Side-chain swaps in an antibody Fv modelled against a DUF2917 domain-containing protein

The target is a DUF2917 domain-containing protein from Verrucomicrobiaceae.

Target sequence (residues cited without a prefix): MNPFVQVPAAFRRGKAPSMRLAYGQVFSRLLDASETLRFRVISGHLWITMEGRREDYHLSSGEILSMDGPGRLVAEGIEDGAVVEIA

Starting Fv (heavy chain H: and light chain L:, each numbered sequentially): VH: QVQLVESGGGVVKPGGSLRVSCVVSGFTSPFGATHWVRQAPGKGLEWVSSINNADGTTNYAESVKGRFTISRDNAKNSLYLQMNSLRAEDTAVYYCARGPFASIRHRFLYPWGQGTLVTVSS VL: QAVVTQPPSVSGAPGQRVIISCTGSGSNLGADYGVHWYQQLPGTAPKLLIYGNNYRRSGVPDRFSGSKSGTSASLAITGLQAEDEADYYCQSLDSSGNFVFGGGTKLTVL

A model of the two together, with the target as the first chain:
Amino acid sequence: MNPFVQVPAAFRRGKAPSMRLAYGQVFSRLLDASETLRFRVISGHLWITMEGRREDYHLSSGEILSMDGPGRLVAEGIEDGAVVEIA
Amino acid sequence: QVQLVESGGGVVKPGGSLRVSCVVSGFTSPFGATHWVRQAPGKGLEWVSSINNADGTTNYAESVKGRFTISRDNAKNSLYLQMNSLRAEDTAVYYCARGPFASIRHRFLYPWGQGTLVTVSS
Amino acid sequence: QAVVTQPPSVSGAPGQRVIISCTGSGSNLGADYGVHWYQQLPGTAPKLLIYGNNYRRSGVPDRFSGSKSGTSASLAITGLQAEDEADYYCQSLDSSGNFVFGGGTKLTVL
């Protein structure tokens, strides 16, 4: 099974339904310097890192994070996984 | 809640071989990594081996490299540790555990099994 | 000796605060691999308390807290209770990406 989940096209345009990342399931995307991804956690626990940066982020229900490139972003469901919106 | 149940522990002579197993119940996610951690009687925890569930990459502690082999059988939801050339210092309770694996910053162990005892004795 | 060091034992009376330290080096704790904490009650498997230095696993009482600074990390337990008597382990990675545990700390509630 591929641990990298593709964001549905409708979700990328801000109209997508929520996406689930199971425990240990990963969303990853290489961002250029002009790109930003915004995460909104509906439920559960999500851990986000960016290649080359020391900061990491733990998000739980209701929390929002915007991540700017450049770099490879990795978001991983932890504990009971996460239901997230990514735009 | 997910449970991991180890089995296959027992008494074996030095130089012998033994395979311990770990079966997942109630847990359906194939992601992250699975691990073996052991604890000698009265001693602390020692990581033994890991397998990345996505790509099958394995890692071993130096103390067991070349003697132990970690493997998975996805059809049976099982993790195995084949232990060859056993030594007295391999005597321990062997735990299986799972964990996230994508980022090196959150490689922790949850959940854990109850453990299975391996005794290496003349 | 363990690459990551914990005091072998600590003690406290009910209601008190105790701190369990976890000390490593620049190649493990100093490298921001994250520090995770486990409680092991007698005769049972370890259970995760704190991950990523300071995040409590769901269901863990907030009287347990974690922190990390430089090459050291700490588990603090406030409002100490008899059932907190257990062994406690910190865990991180080494420079090769392998798991490393502290030597463990036996907490005695007096």
């Amino acid at each position: 099974m591929n641990p990298f989940v593709q964001v549905p096209a409708a979700f990328r345009r801000g109209k997508a339904p929520s996406m689930r990342l199971a425990y240990g399931q990963v969303f990853s995307r290489l961002l250029d310097a002009s790109e930003t991804l915004r995460f909104r956690v509906i439920s559960g626990h999500l851990w986000i890192t960016m290649e080359g940066r020391r900061e990491d982020y733990h998000l739980s229900s209701g929390e929002i994070l915007s991540m700017d490139g450049p770099g490879r972003l990795v978001a991983e469901g932890i504990e009971d996984g996460a239901v997230v919106e990514i735009a | 809640q997910v449970q991991l149940v180890e089995s296959g522990g027992g008494v074996v002579k030095p130089g012998g071989s033994l395979r311990v197993s770990c079966v997942v119940s109630g847990f359906t996610s194939p992601f992250g990594a699975t691990h073996w951690v052991r604890q000698a009687p009265g001693k602390g925890l020692e990581w033994v081996s890991s397998i990345n569930n996505a790509d099958g990459t394995t890692n071993y502690a130096e103390s067991v490299k070349g003697r132990f082999t970690i493997s998975r059988d996805n059809a049976k939801n099982s993790l195995y540790l084949q232990m060859n050339s056993l030594r007295a210092e391999d005597t321990a309770v062997y735990y299986c555990a799972r964990g996230p694996f994508a980022s090196i910053r959150h490689r922790f162990l949850y959940p854990w099994g109850q453990g299975t005892l391996v005794t290496v004795s003349s | 000796q363990a690459v990551v060091t914990q005091p072998p034992s600590v003690s406290g009376a009910p209601g008190q605060r105790v701190i369990i330290s976890c000390t490593g080096s620049g190649s493990n704790l100093g490298a921001d691999y994250g520090v995770h904490w486990y409680q092991q009650l007698p005769g049972t498997a370890p259970k995760l308390l704190i991950y990523g230095n300071n995040y409590r696993r769901s269901g863990v009482p907030d009287r347990f807290s974690g922190s990390k600074s430089g090459t050291s990390a700490s588990l603090a337990i406030t409002g100490l209770q008899a059932e907190d008597e257990a062994d406690y382990y910190c865990q991180s990675l080494d420079s090769s990406g392998n798991f490393v545990f502290g030597g463990g700390t036996k907490l005695t509630v007096l």

All structures and binding outcomes described here are computed predictions, and none has been measured experimentally.

1. With H:F101R, the binder is expected to bind much less tightly. In the starting design, H:F101 in CDR-H3 hydrogen-bonds through its backbone to E76, on a target strand. The arginine variant cannot be placed on the target with confidence. Since a backbone bond could in principle survive the swap, the contacts do not explain the loss. The starting design remains the parent sequence, the best so far and the basis for the next candidate.

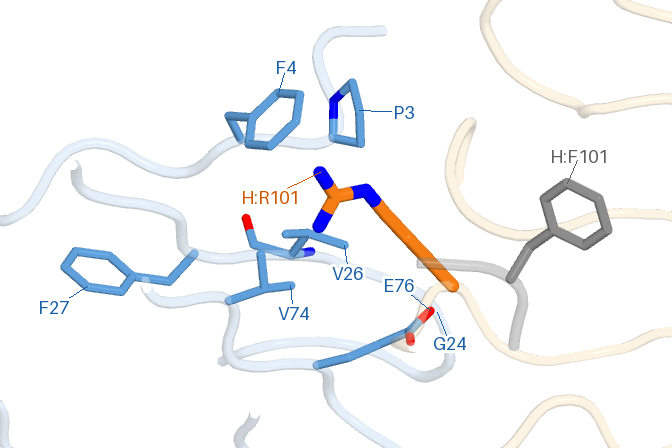
H:F101R laid onto the earlier design's pose near G24, V26 and E76, with the old side chain gray, the new one orange and target residues blue. These views use one predicted model apiece and draw its polar contacts as dashes; the discussion ignores those that don't recur across predictions.

2. Introduced into the binder, H:P100Q gives a predicted affinity that is severely compromised. H:P100 in CDR-H3 rests against Y23 and I78, which belong to separate target loops, whereas the glutamine variant has no reliable pose. Proline offers a compact nonpolar ring and restricts the backbone, and a flexible, polar side chain probably supplies neither property. The swap is discarded.

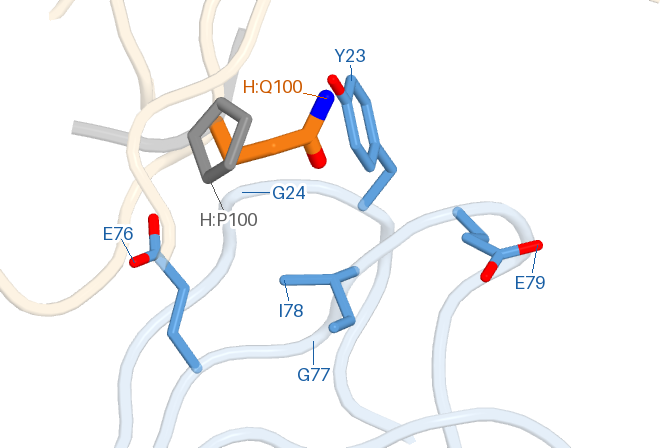
H:P100Q laid onto the earlier design's pose, with Y23, E76 and I78.

3. Following L:S58R, the modelled complex shows impaired binding. L:S58 in CDR-L2 hydrogen-bonds to H45 and E79, and its backbone also bonds to E79. Arginine might seem a good partner for the acidic E79 and D80, yet the variant's placement is uncertain. A short hydroxyl side chain may fit this polar site where a long cation cannot. The parent sequence keeps its serine.

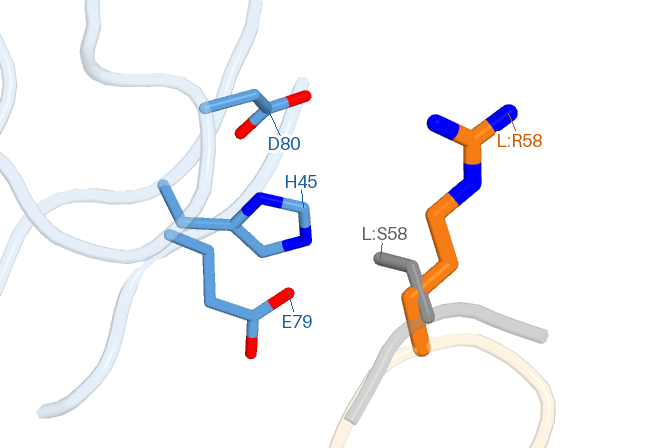
L:S58R beside H45, E79 and D80.

4. The H:F27L + H:H106T change is predicted to help binding. H:H106 in CDR-H3 lies against W47 and hydrogen-bonds to E76. Threonine retains the W47 contact without that bond, and H:F108 now packs against I78. Position H:27 in CDR-H1 makes no lasting target contact as either residue. The smaller threonine may let the loop settle differently, but neither swap is tested alone, so the credit is shared. Both enter the parent sequence.

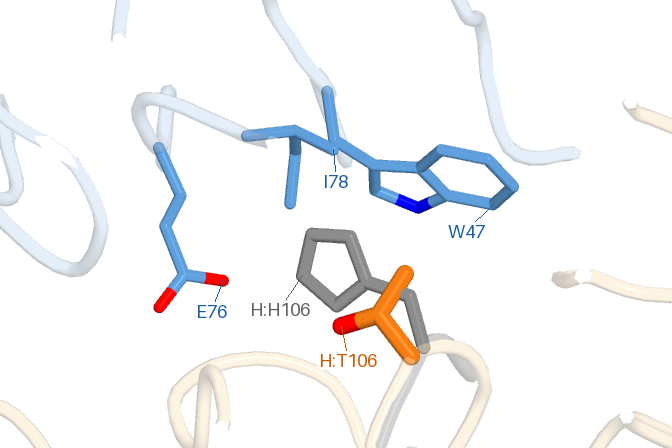
H:H106T with W47, E76 and I78.

5. With H:R98G + H:P100G + H:S103G, the binder is expected to bind less tightly. All three swaps lie in CDR-H3. Position H:98 only grazes Y23 before and after. The packing of H:P100 on Y23, E76 and I78 gives way to glancing contacts, and H:G103 lacks the hydroxyl with which serine bonds to D56. H:F31 gains contact with Y23, evidently too little to compensate. Lost contacts and a floppier loop are both plausible causes, and the candidate is dropped.

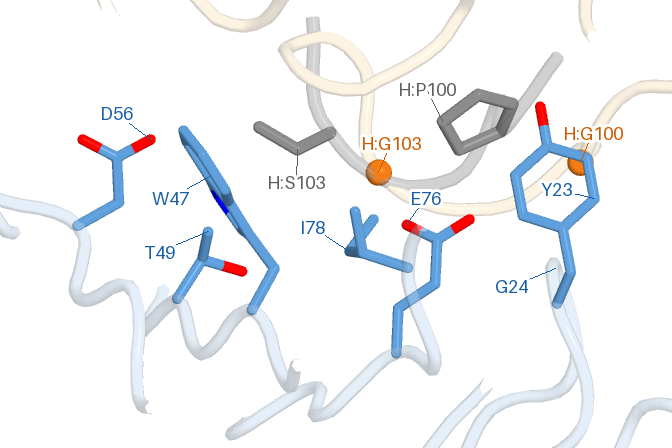
H:P100G and H:S103G with Y23, D56, E76 and I78.

6. Introduced together, H:R98H + L:Y51R give a sharply reduced predicted affinity. H:R98 has only a marginal contact with Y23. L:Y51, although a framework residue, is central to the interface: it packs against W47, H58, I78 and E79 and hydrogen-bonds to H58 and E79. The variant yields no dependable pose. Losing the tyrosine's ring and hydroxyl is the likelier cause, though the pairing prevents a firm assignment. Neither swap is kept.

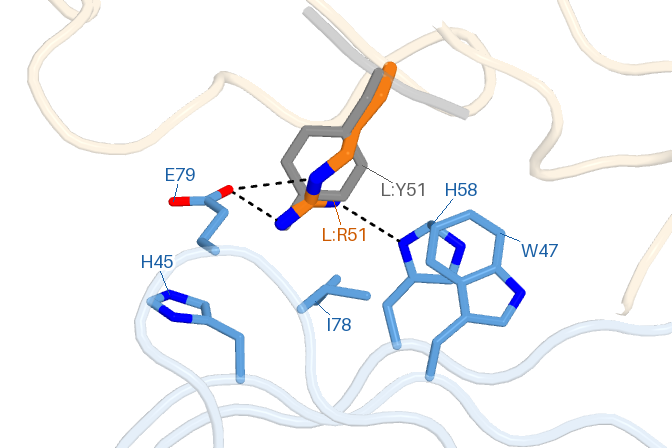
L:Y51R among H45, W47, H58, I78 and E79.

7. Following H:F101R, now made in the parent sequence carrying H:F27L + H:H106T, the modelled complex shows improved binding. H:R101 preserves the backbone bond to E76, while H:F108 loses its contact with I78. These contacts do not account for the gain, although a positive charge near E76 could be favorable. The same swap is strongly unfavorable in candidate 1, so its predicted effect depends on the surrounding sequence. This time it is carried forward.

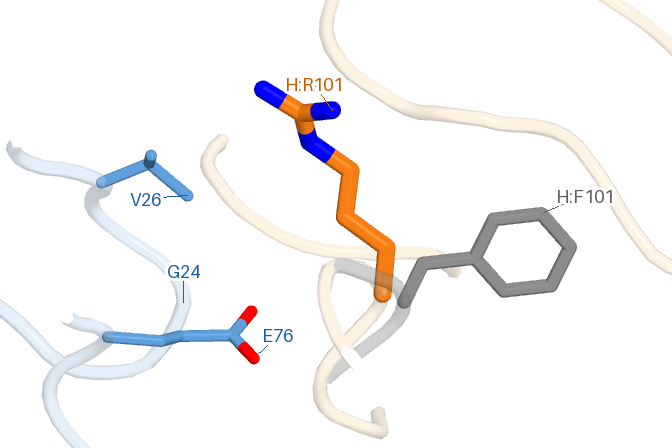
H:F101R with G24, V26 and E76.

8. The H:P100W + H:S103I change is predicted to hurt binding badly. H:W100 makes no steady target contact in place of the proline's packing on Y23 and I78. H:I103 trades the serine's bond to D56 for nonpolar contact with W47, T49 and V74. H:T106 gains a hydrogen bond to E76, but H:R101 and H:A102 lose their backbone bonds to it, and H:A102 no longer packs there. The bulkier pair appears to displace the loop from E76, at a cost that the new packing does not repay. The parent sequence stands.

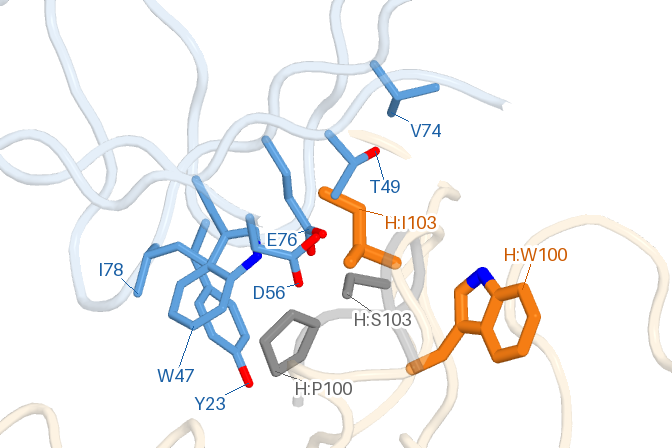
H:S103I and H:P100W with Y23, W47, T49, D56, V74, E76 and I78.

9. With H:F31N + H:P100N + L:Y51R, the binder is expected to bind far less tightly. In the parent sequence, H:F31 in CDR-H1 covers G24 and Q25, H:P100 meets Y23 and I78, and L:Y51 spans the patch around W47 and H58. No credible pose emerges for the variant. Each swap replaces a ring with a polar or charged side chain, probably weakening several parts of the interface at once. Their separate effects are unknown, and all are discarded.

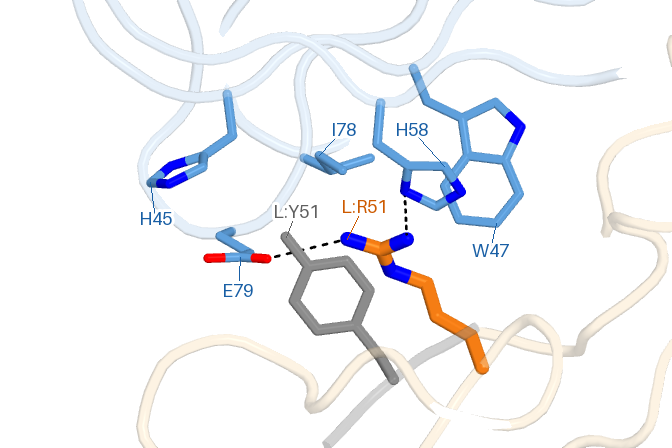
L:Y51R with H45, W47, H58, I78 and E79.

10. Introduced into the binder, H:P100L + L:Y51L give a predicted affinity that is greatly diminished. The proline and tyrosine both pack against I78, and with leucines in their place the model finds no trustworthy arrangement. Leucine is nonpolar, but it neither constrains the backbone like proline nor offers tyrosine's flat ring and hydroxyl for H58 and E79. Hydrophobicity alone therefore seems insufficient at one or both sites. The pair is not retained.

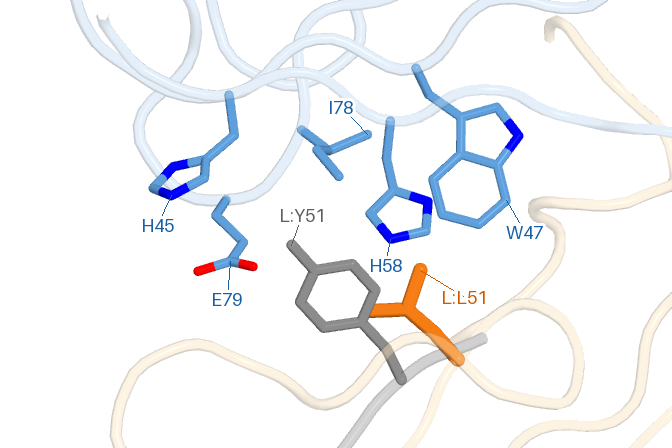
L:Y51L with W47, H58, I78 and E79.

11. Following H:A102Y + L:Y55W, the modelled complex shows weaker binding. L:W55 in CDR-L2 packs on W47 and H58 just as the tyrosine does. H:Y102 reaches V26 and V74 but gives up the alanine's packing and backbone bond to E76, and the neighboring H:R101 loses its bond too. This points to crowding at H:102, although the swaps are not separated. As in candidate 8, new hydrophobic contact accompanies a looser hold on E76. The parent sequence is unchanged.

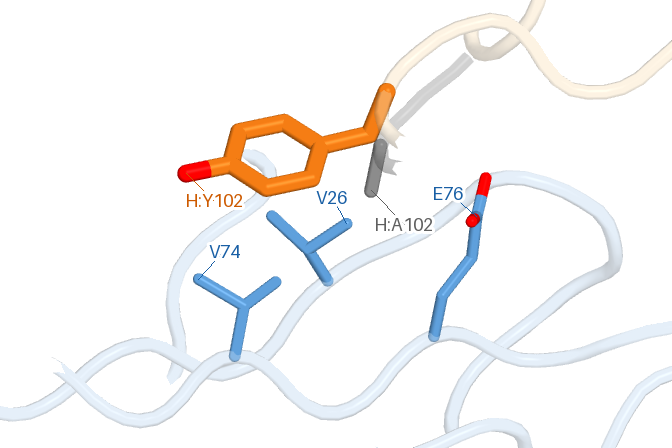
H:A102Y with V26, V74 and E76.

12. The H:P100Q change, repeated in the current parent sequence, is predicted to hurt binding severely. Glutamine keeps the contacts with Y23 and I78, adds packing on E76 and hydrogen-bonds to the backbone of G77. However, H:R101 loses its backbone bond to E76, and H:Y110 no longer packs on Y23. A residue can thus gain contacts while its neighbors lose theirs, which suggests that proline matters for the shape it gives the loop. The swap is again rejected.

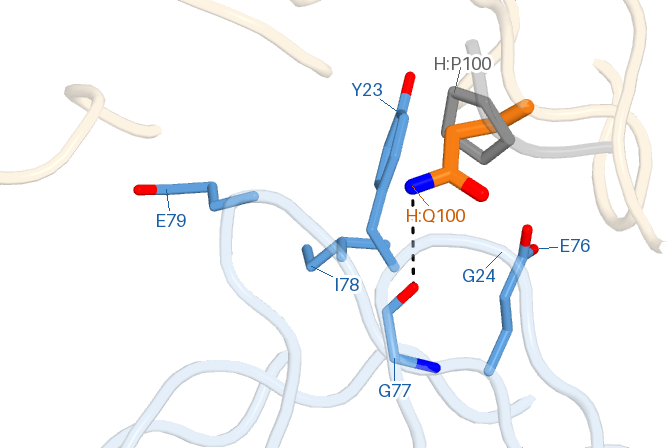
H:P100Q with Y23, E76, G77 and I78.

13. With H:T28D + H:F31Y + H:Y110D, the binder is expected to bind more tightly. In CDR-H1, position H:28 has no persistent target contact before or after, while H:Y31 keeps the packing on G24 and Q25 and extends it to A22. In CDR-H3, H:D110 retains the backbone bond to Y23 but gives up the tyrosine's packing on Y23 and E79. Meanwhile, L:R57 forms salt bridges with E79 and D80. Removing the large ring may give that arginine access to the acidic loop, but no single swap can be credited. All three join the parent sequence.

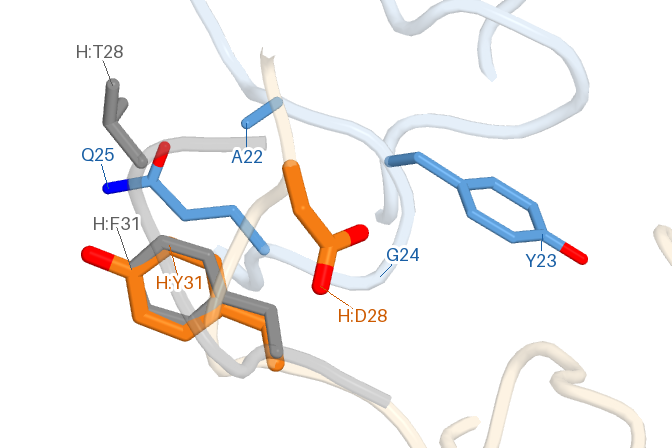
H:F31Y and H:T28D with A22, Y23, G24 and Q25.

14. Introduced together, H:R98K + L:L29I give an improved predicted affinity. H:K98 packs against Y23, which the arginine only brushes, and position L:29 in CDR-L1 remains without stable target contact. In addition, H:D28 now meets A22 and Y23, and H:R101 packs on V26. Lysine keeps the positive charge with a slimmer tip, perhaps allowing a closer fit around Y23, though an indirect contribution from L:I29 cannot be excluded. Both swaps are carried forward.

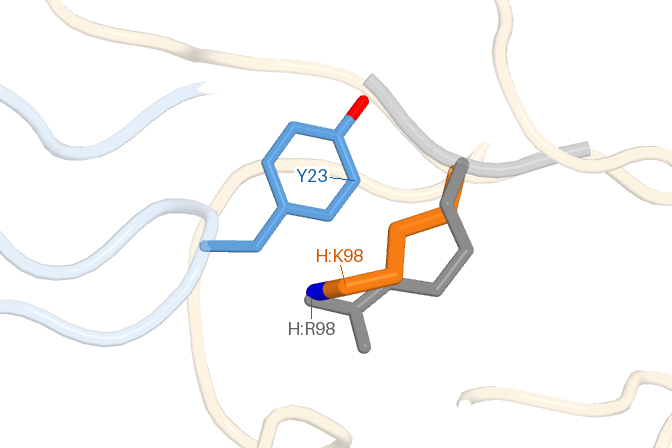
H:R98K beside Y23.

15. Following H:P100G, the modelled complex shows heavily impaired binding. The proline's packing on Y23 and I78 is reduced to faint contact with Y23 and E76. Made alone here, the glycine swap is sufficient for a large predicted loss, presumably because it removes both the ring's surface and its restraint on the backbone. The parent sequence keeps its proline.

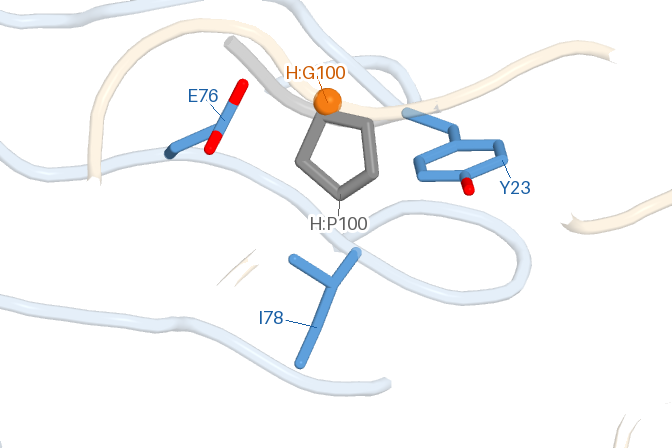
H:P100G with Y23, E76 and I78.

The best design overall is candidate 14, which carries H:F27L + H:T28D + H:F31Y + H:R98K + H:F101R + H:H106T + H:Y110D + L:L29I. Its interface is modelled with confidence, and it is predicted to bind far better than the starting Fv.

Final sequence: VH: QVQLVESGGGVVKPGGSLRVSCVVSGLDSPYGATHWVRQAPGKGLEWVSSINNADGTTNYAESVKGRFTISRDNAKNSLYLQMNSLRAEDTAVYYCAKGPRASIRTRFLDPWGQGTLVTVSS VL: QAVVTQPPSVSGAPGQRVIISCTGSGSNIGADYGVHWYQQLPGTAPKLLIYGNNYRRSGVPDRFSGSKSGTSASLAITGLQAEDEADYYCQSLDSSGNFVFGGGTKLTVL

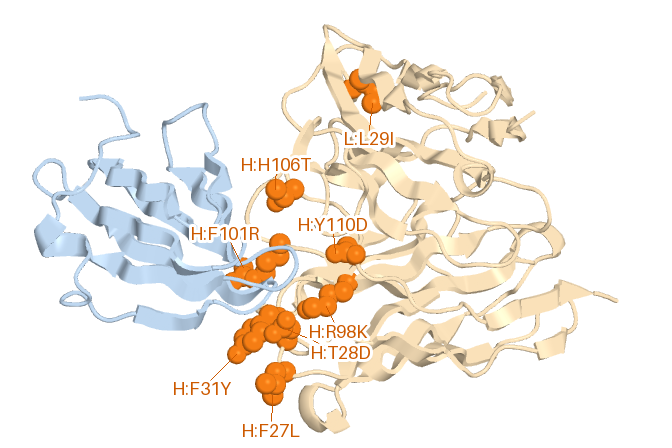
The whole final complex, with the target pale blue, the binder pale orange and side chains that differ from the start shown as orange spheres.

The predictions favor a CDR-H3 that holds its backbone against E76. Proline at H:100, packed on Y23 and I78, has the clearest support, since every candidate replacing it fares worse. Beside it, the best design has a small alanine at H:102, a serine at H:103 bonding to D56 and a threonine at H:106 against W47. Arginine at H:101 is favored only in the background containing H:F27L + H:H106T. Around A22 to Q25, the preferred combination includes an aromatic H:Y31 and H:K98 against Y23.

On the light chain, the predictions favor an aromatic ring with a hydroxyl at L:51 for W47, H58, I78 and E79, although that position is never varied alone. The preferred design also keeps L:Y55 against W47 and H58, and a short, polar L:S58 for H45 and E79. Complementary charges complete the interface, pairing L:R57 with E79 and D80, H:R105 with D56, and L:D32 with R54. The changes to avoid are replacing H:P100 or L:Y51, putting arginine at L:58, loosening CDR-H3 with glycines, and adding bulk that gains packing at the expense of the backbone bonds to E76.